The starting design was a 78-residue minibinder, modelled with one of its strands paired alongside a strand of its target, the ATP-dependent Clp protease proteolytic subunit from Sphingomonadaceae. All structures and binding effects described here were predicted by computation, and none was measured experimentally.

The target sequence was: MSEILIYGIVGDSWDGLDAATLVPMISAGDDDLDVRINSPGGYVMEGLAIYNAIIRAAASGRKVTCHIDGLAASMGSVIAMAGSEIVMADNALMMIQKPRI

The starting binder sequence was: MRPTLKDIVGVSFERLPDGSIRIRFRAVVEENGVESERPISATVNVRGVSLHDQLKAALEANGVDVSDDDPIIFRPPR

In silico complex, binder last:
Amino acid sequence: MSEILIYGIVGDSWDGLDAATLVPMISAGDDDLDVRINSPGGYVMEGLAIYNAIIRAAASGRKVTCHIDGLAASMGSVIAMAGSEIVMADNALMMIQKPRI
Amino acid sequence: MRPTLKDIVGVSFERLPDGSIRIRFRAVVEENGVESERPISATVNVRGVSLHDQLKAALEANGVDVSDDDPIIFRPPR
Repeated sequence: MSEILIYGIVGDSWDGLDAATLVPMISAGDDDLDVRINSPGGYVMEGLAIYNAIIRAAASGRKVTCHIDGLAASMGSVIAMAGSEIVMADNALMMIQKPRI
Repeated sequence: MRPTLKDIVGVSFERLPDGSIRIRFRAVVEENGVESERPISATVNVRGVSLHDQLKAALEANGVDVSDDDPIIFRPPR
């Protein structure tokens, strides 16, 4: 069982939450994967790259469980929905919002 | 008065074979000062139309009024 934490801003390379860091971690190995999420969102294209990597991992037959540990908002909620299973902690929130200009 | 969304509780997710996600939940609605809960099932797809648009459409199809300006917030089962 592998575990990846997405705690923070999606795409923030300072914290290792950019796609260039996370996608290789997601793609490594054949074991089941836990992705734990506490994120207000972030960069859309970075988030989509991470989302697509999780979709590929799940499509290869791995069980990918996305855990909403606190907040999954914006791109954080999109990433959470890539899992083959999606689990929310008590008092966790998933927030889906229409963008405004 | 139309029923308006006050809260969403008891959410669960099921990924379907076609890649869409079935979201089951209880909508807490208010109508004429009275709160009630409605079980709702919405099927959404990450691609294409925004998730907010899809969830709003599903809620409105179930008689629940949702504004474009309001975030849709899901809480875990209780």

Binder Ile72 and Phe74 formed backbone hydrogen bonds with target Ile96 and Met94, respectively, and the Phe74 ring rested against both residues. Binder Ile73 lay against target Leu93 and Met95, while Pro76, just beyond the binder's strand, met target Met88, Ala89 and Asp90. From the binder's helix, His52 covered target Ile96, Gln97 and Lys98, and Asp53 formed a salt bridge with that lysine. On another binder strand, Phe13 touched target Ile86, Met88 and Met94, and Arg15 hydrogen-bonded to the backbone of target Met81, Ala82 and Gly83. Every swap was made in the binder, and each mutant was built on and compared with the best design so far, called the working design.

The first mutant combined Ile21→Val, Ile73→Leu and Phe74→Trp and was predicted to bind more weakly. Leu73 and Trp74 kept their predecessors' partners, and Val21 touched target Ile86 as well as Met81, although binder Pro76 lost target Ala89. The larger indole may have fitted less comfortably against target Met94 and Ile96, but the contacts did not single out a cause.

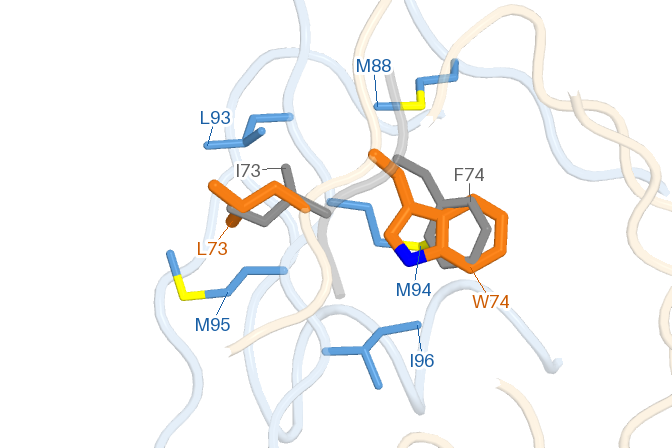
Phe74→Trp and Ile73→Leu beside target Leu93, Met94, Met95 and Ile96, with old side chains in gray, new ones in orange and target residues in blue. In every panel, a dashed line is a polar contact in that particular model; the description keeps to bonds found in a majority of the models.

With Ser41→Thr, predicted binding was essentially unchanged. Neither side chain made lasting contact with the target from this strand position, so the added methyl group had no evident partner there. The swap was not kept.

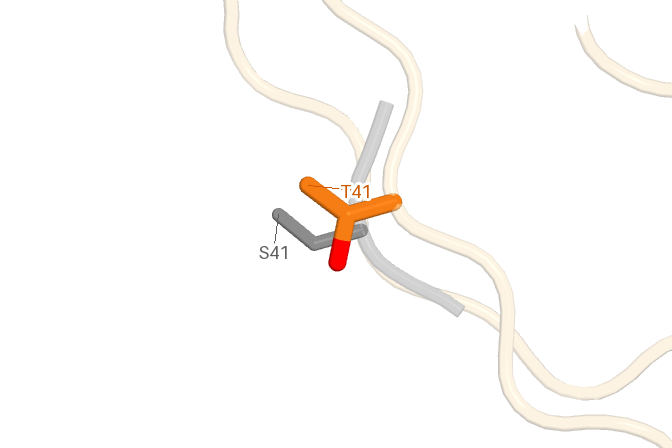
Ser41→Thr, with no target residue near enough to be drawn.

The pair Ile21→Val and Asp68→Lys was predicted to be tolerated, without gain. Val21 only grazed target Met81 and Ile86, and Lys68 had little contact with target Lys98, as might be expected of like charges. The salt bridge from binder Asp53 also disappeared, suggesting that it was not essential. The starting design remained the working design.

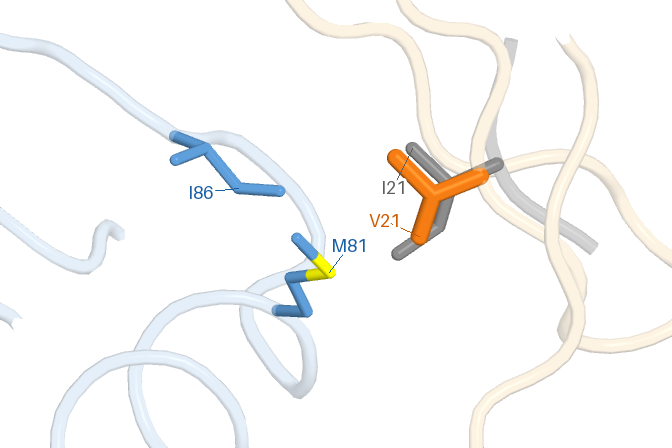
Ile21→Val near target Met81 and Ile86.

Arg15→Thr together with Asp69→Phe reduced predicted binding. The long arginine had reached the backbone of target Met81, Ala82 and Gly83, whereas the short threonine bonded only to Gly83. Loop position 69 engaged the target neither before nor after, but target Lys98 lost binder Asp53 and Asp68 as partners and gained Asp70. Either region could have been responsible, and both swaps were dropped.

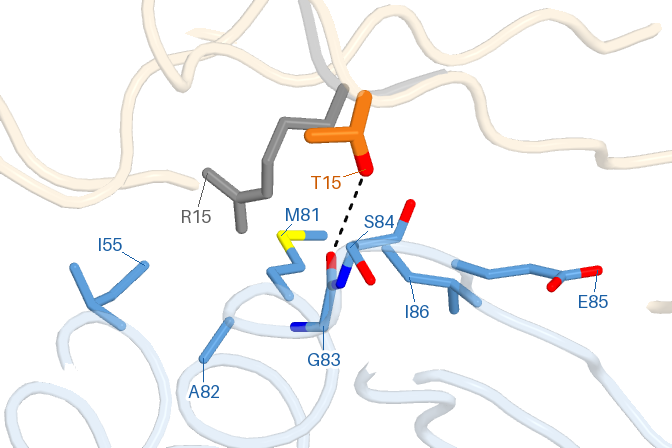
Arg15→Thr beside the target segment from Met81 to Ile86.

A mutant carrying His52→Val, Phe74→Met and Pro76→Leu had weaker predicted binding. Val52 retained the histidine's neighbours. Met74 preserved the backbone bond to target Met94, but its side chain now lay only against Ile96, while Leu76 kept target Met88 and gave up Ala89 and Asp90. Sparser packing along and beyond the paired strand was a plausible cause.

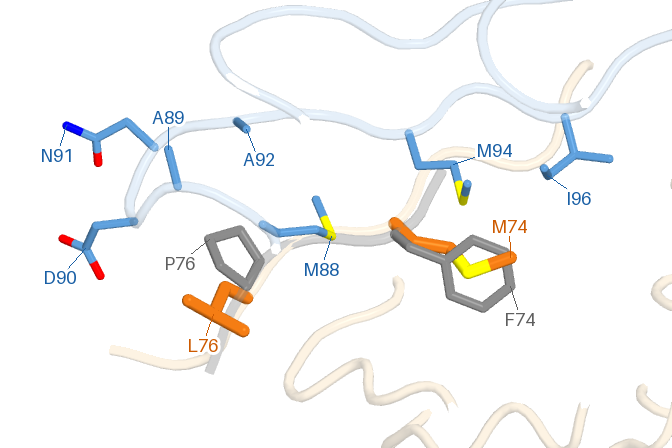
Phe74→Met and Pro76→Leu with target Met88, Ala89, Asp90, Met94 and Ile96.

On its own, Phe74→Leu was predicted to be advantageous. Like phenylalanine, leucine hydrogen-bonded through its backbone to target Met94 and nestled against Met94 and Ile96. Since the partners were the same, they did not explain the gain, although a smaller aliphatic side chain may have suited this hydrophobic surface better than a rigid ring. Leu74 entered the working design.

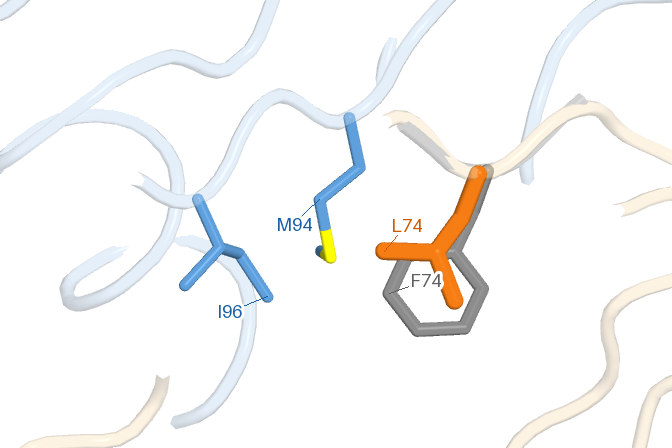
Phe74→Leu against target Met94 and Ile96.

The predicted effect of Ser12→Arg with His52→Phe was positive. Position 12 had no persistent target contact in either form, and Phe52 covered target Ile96, Gln97 and Lys98 as histidine had. A less polar ring might better match the isoleucine and the aliphatic portions of its neighbours, but the contribution of each swap was not isolated. Both were carried forward.

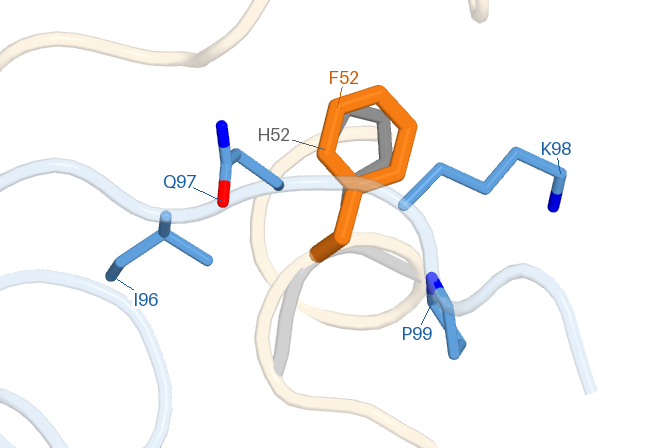
His52→Phe beside target Ile96, Gln97, Lys98 and Pro99.

The Arg15→Leu mutant was predicted to bind more weakly than this new working design. Arginine had hydrogen-bonded to the backbone of target Met81 and Gly83. The leucine side chain could make no such bonds and merely brushed Gly83 and Ser84, so it probably surrendered polar interactions without gaining useful packing. Arg15 was retained.

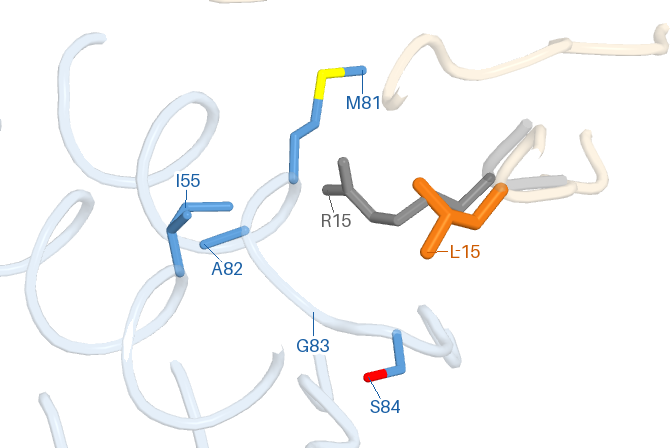
Arg15→Leu near target Met81, Ala82, Gly83 and Ser84.

When Leu74→Ile and Pro76→Val were introduced together, predicted binding was greatly reduced. Val76 kept the proline's contacts with target Met88 and Asp90. Ile74, however, no longer reached target Ile96, and binder Ile73 lost target Leu93. Isoleucine branches one carbon closer to the backbone than leucine, and this shape may have prevented it from spanning Met94 and Ile96, though Val76 could also have contributed.

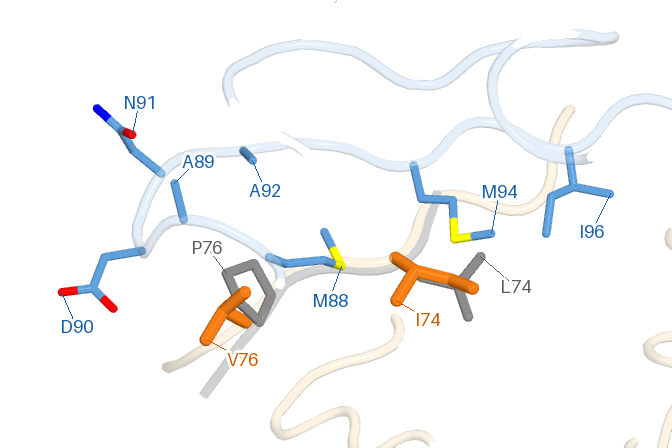
Leu74→Ile and Pro76→Val with target Met88, Asp90, Met94 and Ile96.

The combination of Phe52→Pro, Asp68→Ser and Ile73→Ser was predicted to be severely damaging. Ser73 only skimmed target Leu93, Met94 and Met95, where isoleucine had supplied hydrophobic bulk, and Ser68 let go of target Lys98. Pro52 kept the phenylalanine's partners but offered less surface and may have disturbed the helix; nearby, binder Ser50 lost target Pro99. Any of these changes could have mattered, and none was kept.

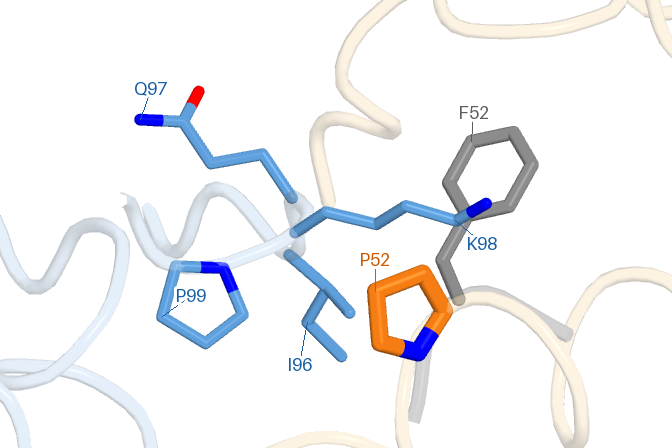
Phe52→Pro beside the target stretch from Ile96 to Pro99.

Glu37→Leu, Asp70→Thr and Pro76→Gly left predicted binding about the same. Positions 37 and 70 had no stable target partner before or after. Gly76 exchanged the proline's contacts with target Met88 and Asp90 for a backbone hydrogen bond to Ala92, while binder Val11 and Pro77 came against target Met88. These gains may have offset the missing ring, but the working design stayed as it was.

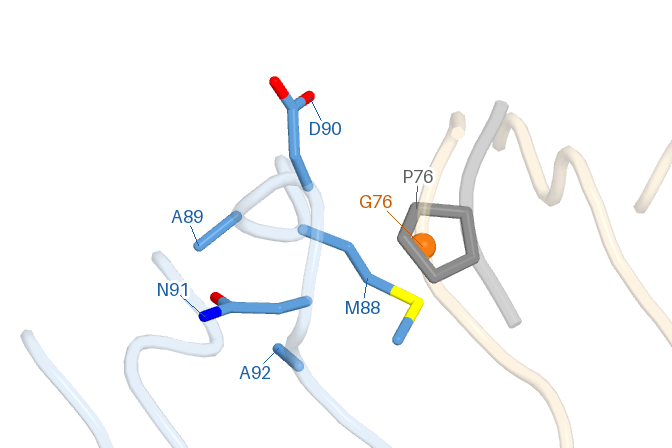
Pro76→Gly near target Met88, Asp90 and Ala92.

The mutant with Val11→Ala, Arg15→Pro and Arg78→Gln was predicted to bind more tightly. Pro15 sat against target Ser84 in place of the arginine's hydrogen bonds, and binder Pro71 gained target Gln97. Positions 11 and 78 remained without lasting target contacts. The arginine's bonds were thus dispensable in this setting, perhaps because proline offered a close fit and a restrained backbone that threonine and leucine had not. The gain could not be assigned to one swap, and all three joined the working design.

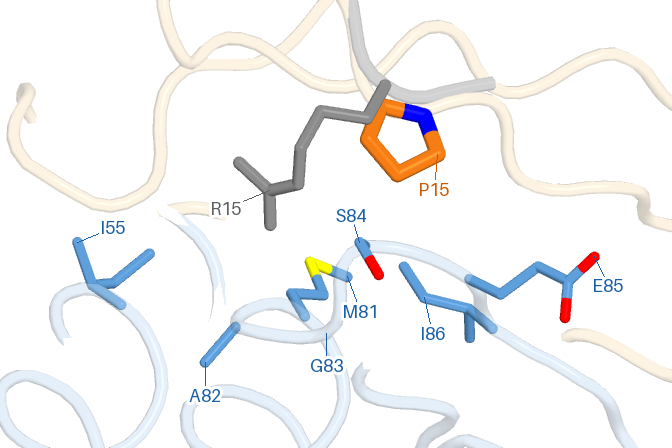
Arg15→Pro beside target Met81, Gly83, Ser84 and Ile86.

For Ile23→Val, Phe52→Leu and Pro71→Ile, the predicted effect was negative. Ile71 kept target Met95 and Gln97, and Val23 lost only a marginal contact with target Met81. Leu52 changed more, retaining just a light touch on target Ile96 where the ring had also covered Gln97 and Lys98. Binder Asp53 and Asp68 lost target Lys98, and binder Ser50 lost Pro99, suggesting that this end of the interface had loosened.

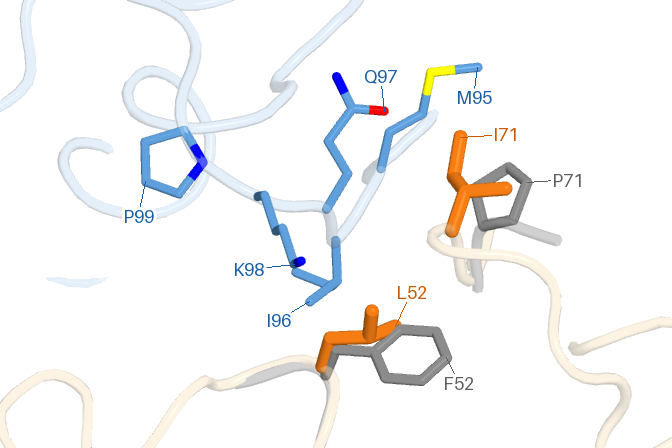
Pro71→Ile and Phe52→Leu with the target stretch from Met95 to Pro99.

Pairing Ile23→Arg with Leu74→Val made predicted binding much weaker. Arg23 lay more fully against target Met81 than isoleucine had, but brought a charge to a hydrophobic patch. Val74 kept its backbone bond yet fell short of target Ile96, as the similarly branched Ile74 had. Binder Phe13 also lost target Met88 and Met94, and binder Pro15 lost Ser84, so the disturbance extended beyond the swapped residues.

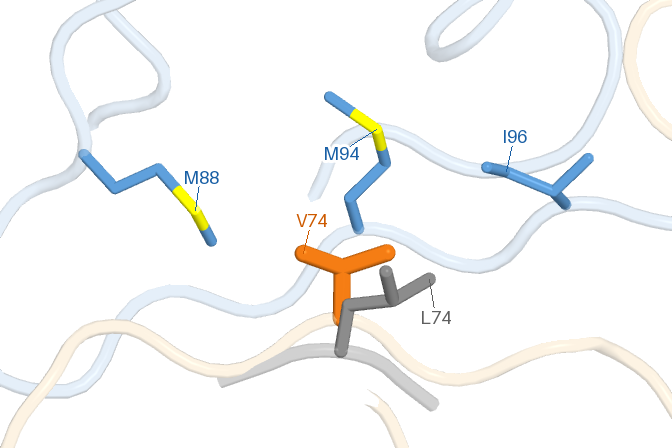
Leu74→Val near target Met88, Met94 and Ile96.

Together, Asp68→Val, Leu74→Lys and Arg75→Glu were predicted to be highly damaging. In the working design, Asp68 had touched target Lys98, Leu74 had spanned target Met94 and Ile96, and Arg75 had leaned on target Leu93. The mutant could not be placed reliably on the target, so its contacts were unknown. The cost of burying a charged lysine at position 74 offered one possible explanation.

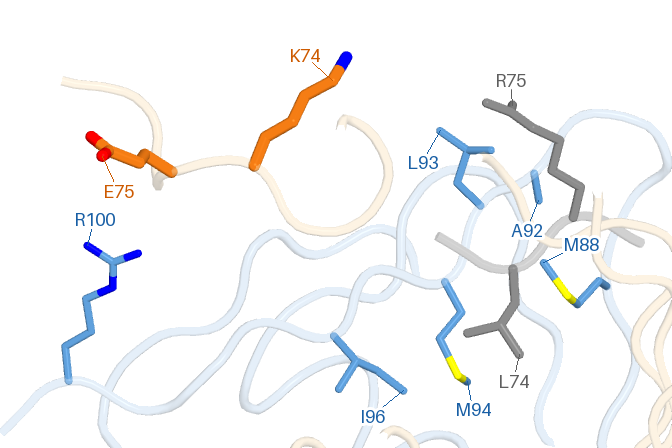
Leu74→Lys and Arg75→Glu, with the mutant laid onto the working design's pose, near target Leu93, Met94 and Ile96.

A mutant containing Asp68→Glu, Leu74→Val and Pro76→Arg was predicted to bind far more weakly. Glu68 stayed against target Lys98, and Arg76 added a hydrogen bond to the backbone of target Met88 and a salt bridge with Asp90. Val74 again missed target Ile96. The recurrence of that loss suggested that it mattered, and the new polar contacts did not rescue the mutant.

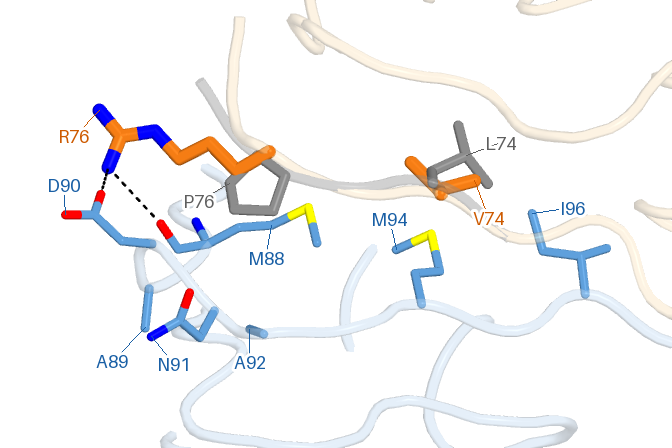
Leu74→Val and Pro76→Arg with target Met88, Asp90, Met94 and Ile96.

Val28→Ile with Ile73→Val was predicted to be tolerated, with no clear change. Position 28 did not engage the target in either form, and Val73 still rested on target Leu93 and Met95. A small, branched hydrophobic residue therefore seemed adequate at position 73, in contrast to its neighbour at 74. Neither swap was adopted.

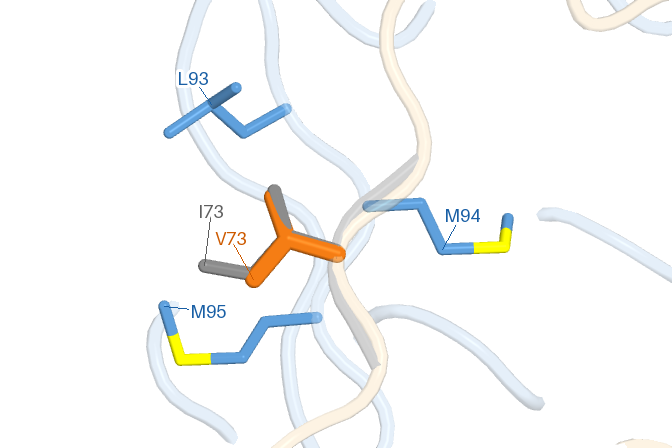
Ile73→Val beside target Leu93, Met94 and Met95.

After Pro71→Glu, Arg75→Ile and Pro76→Gly, predicted binding was reduced. Glu71 kept target Met95 and Gln97, Ile75 touched target Asn91 as well as Leu93, and Gly76 again bonded to the backbone of target Ala92. Target Lys98 lost binder Asp53 and Asp68 but gained a backbone bond with binder Asp70. These mixed changes gave no clear explanation, although removing the prolines on both sides of the paired strand may have made it more flexible.

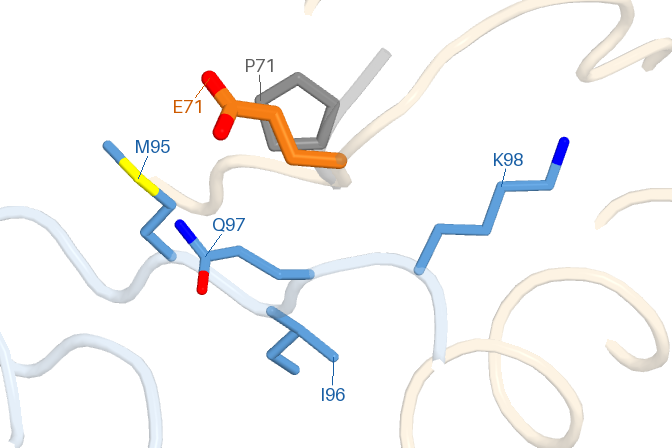
Pro71→Glu near target Met95, Ile96, Gln97 and Lys98.

The single swap Leu55→Pro had a strongly negative predicted effect. Both residues made only glancing contact with target Ile96, so the cause probably lay within the binder's helix, where proline cannot donate the usual backbone hydrogen bond. Consistent with a shifted helix, binder Leu51 gained target Ser77 and Val78, while binder Ser50 lost target Pro99. Leu55 was retained.

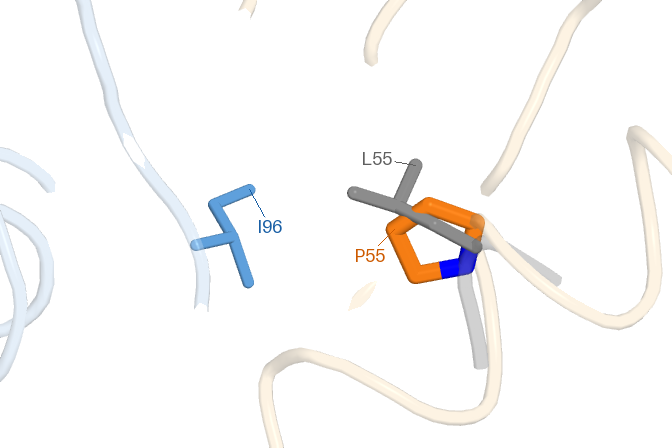
Leu55→Pro near target Ile96.

The best design overall carried Val11→Ala, Ser12→Arg, Arg15→Pro, His52→Phe, Phe74→Leu and Arg78→Gln. It was predicted to bind much more tightly than the starting design, and its interface was modelled with confidence.

Its sequence was: MRPTLKDIVGARFEPLPDGSIRIRFRAVVEENGVESERPISATVNVRGVSLFDQLKAALEANGVDVSDDDPIILRPPQ

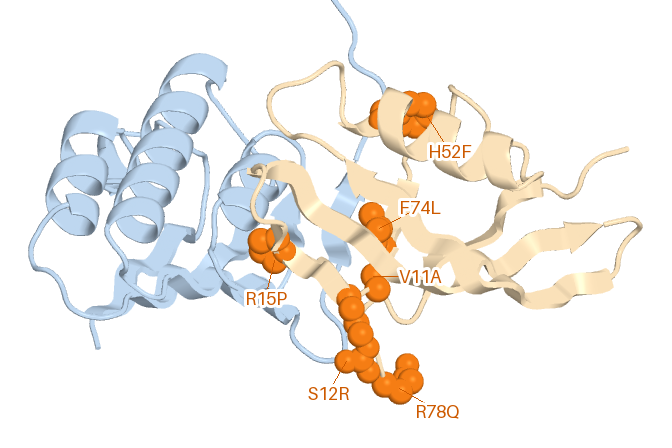
The whole final complex, with the target in pale blue, the binder in pale orange and the side chains that differ from the start as orange spheres.

Taken together, the predictions favored a binder strand that paired with target Ile96 and Met94 through the backbone of positions 72 and 74, surrounded by closely fitting hydrophobic side chains. Leucine was preferred at position 74, where it reached both target residues, and it was the only gain isolated by a single swap. Isoleucine or valine served at position 73, over target Leu93 and Met95. Binder Phe13, never varied, covered target Ile86, Met88 and Met94. On the flanks, the favored combinations placed phenylalanine at binder position 52, across target Ile96 to Lys98, and proline at position 15, against target Ser84; at that position a hydrogen-bonding arginine was also preferred to leucine.

The predictions disfavored proline at helix position 55, as well as combinations that put valine, isoleucine or lysine at position 74, stripped the hydrophobic side chain from 73, shrank the ring at 52 or removed the prolines at both 71 and 76. Added hydrogen bonds and salt bridges at the rim did not ensure stronger predicted binding, which appeared to depend more on an intact binder helix and a snug fit over target Met94 and Ile96.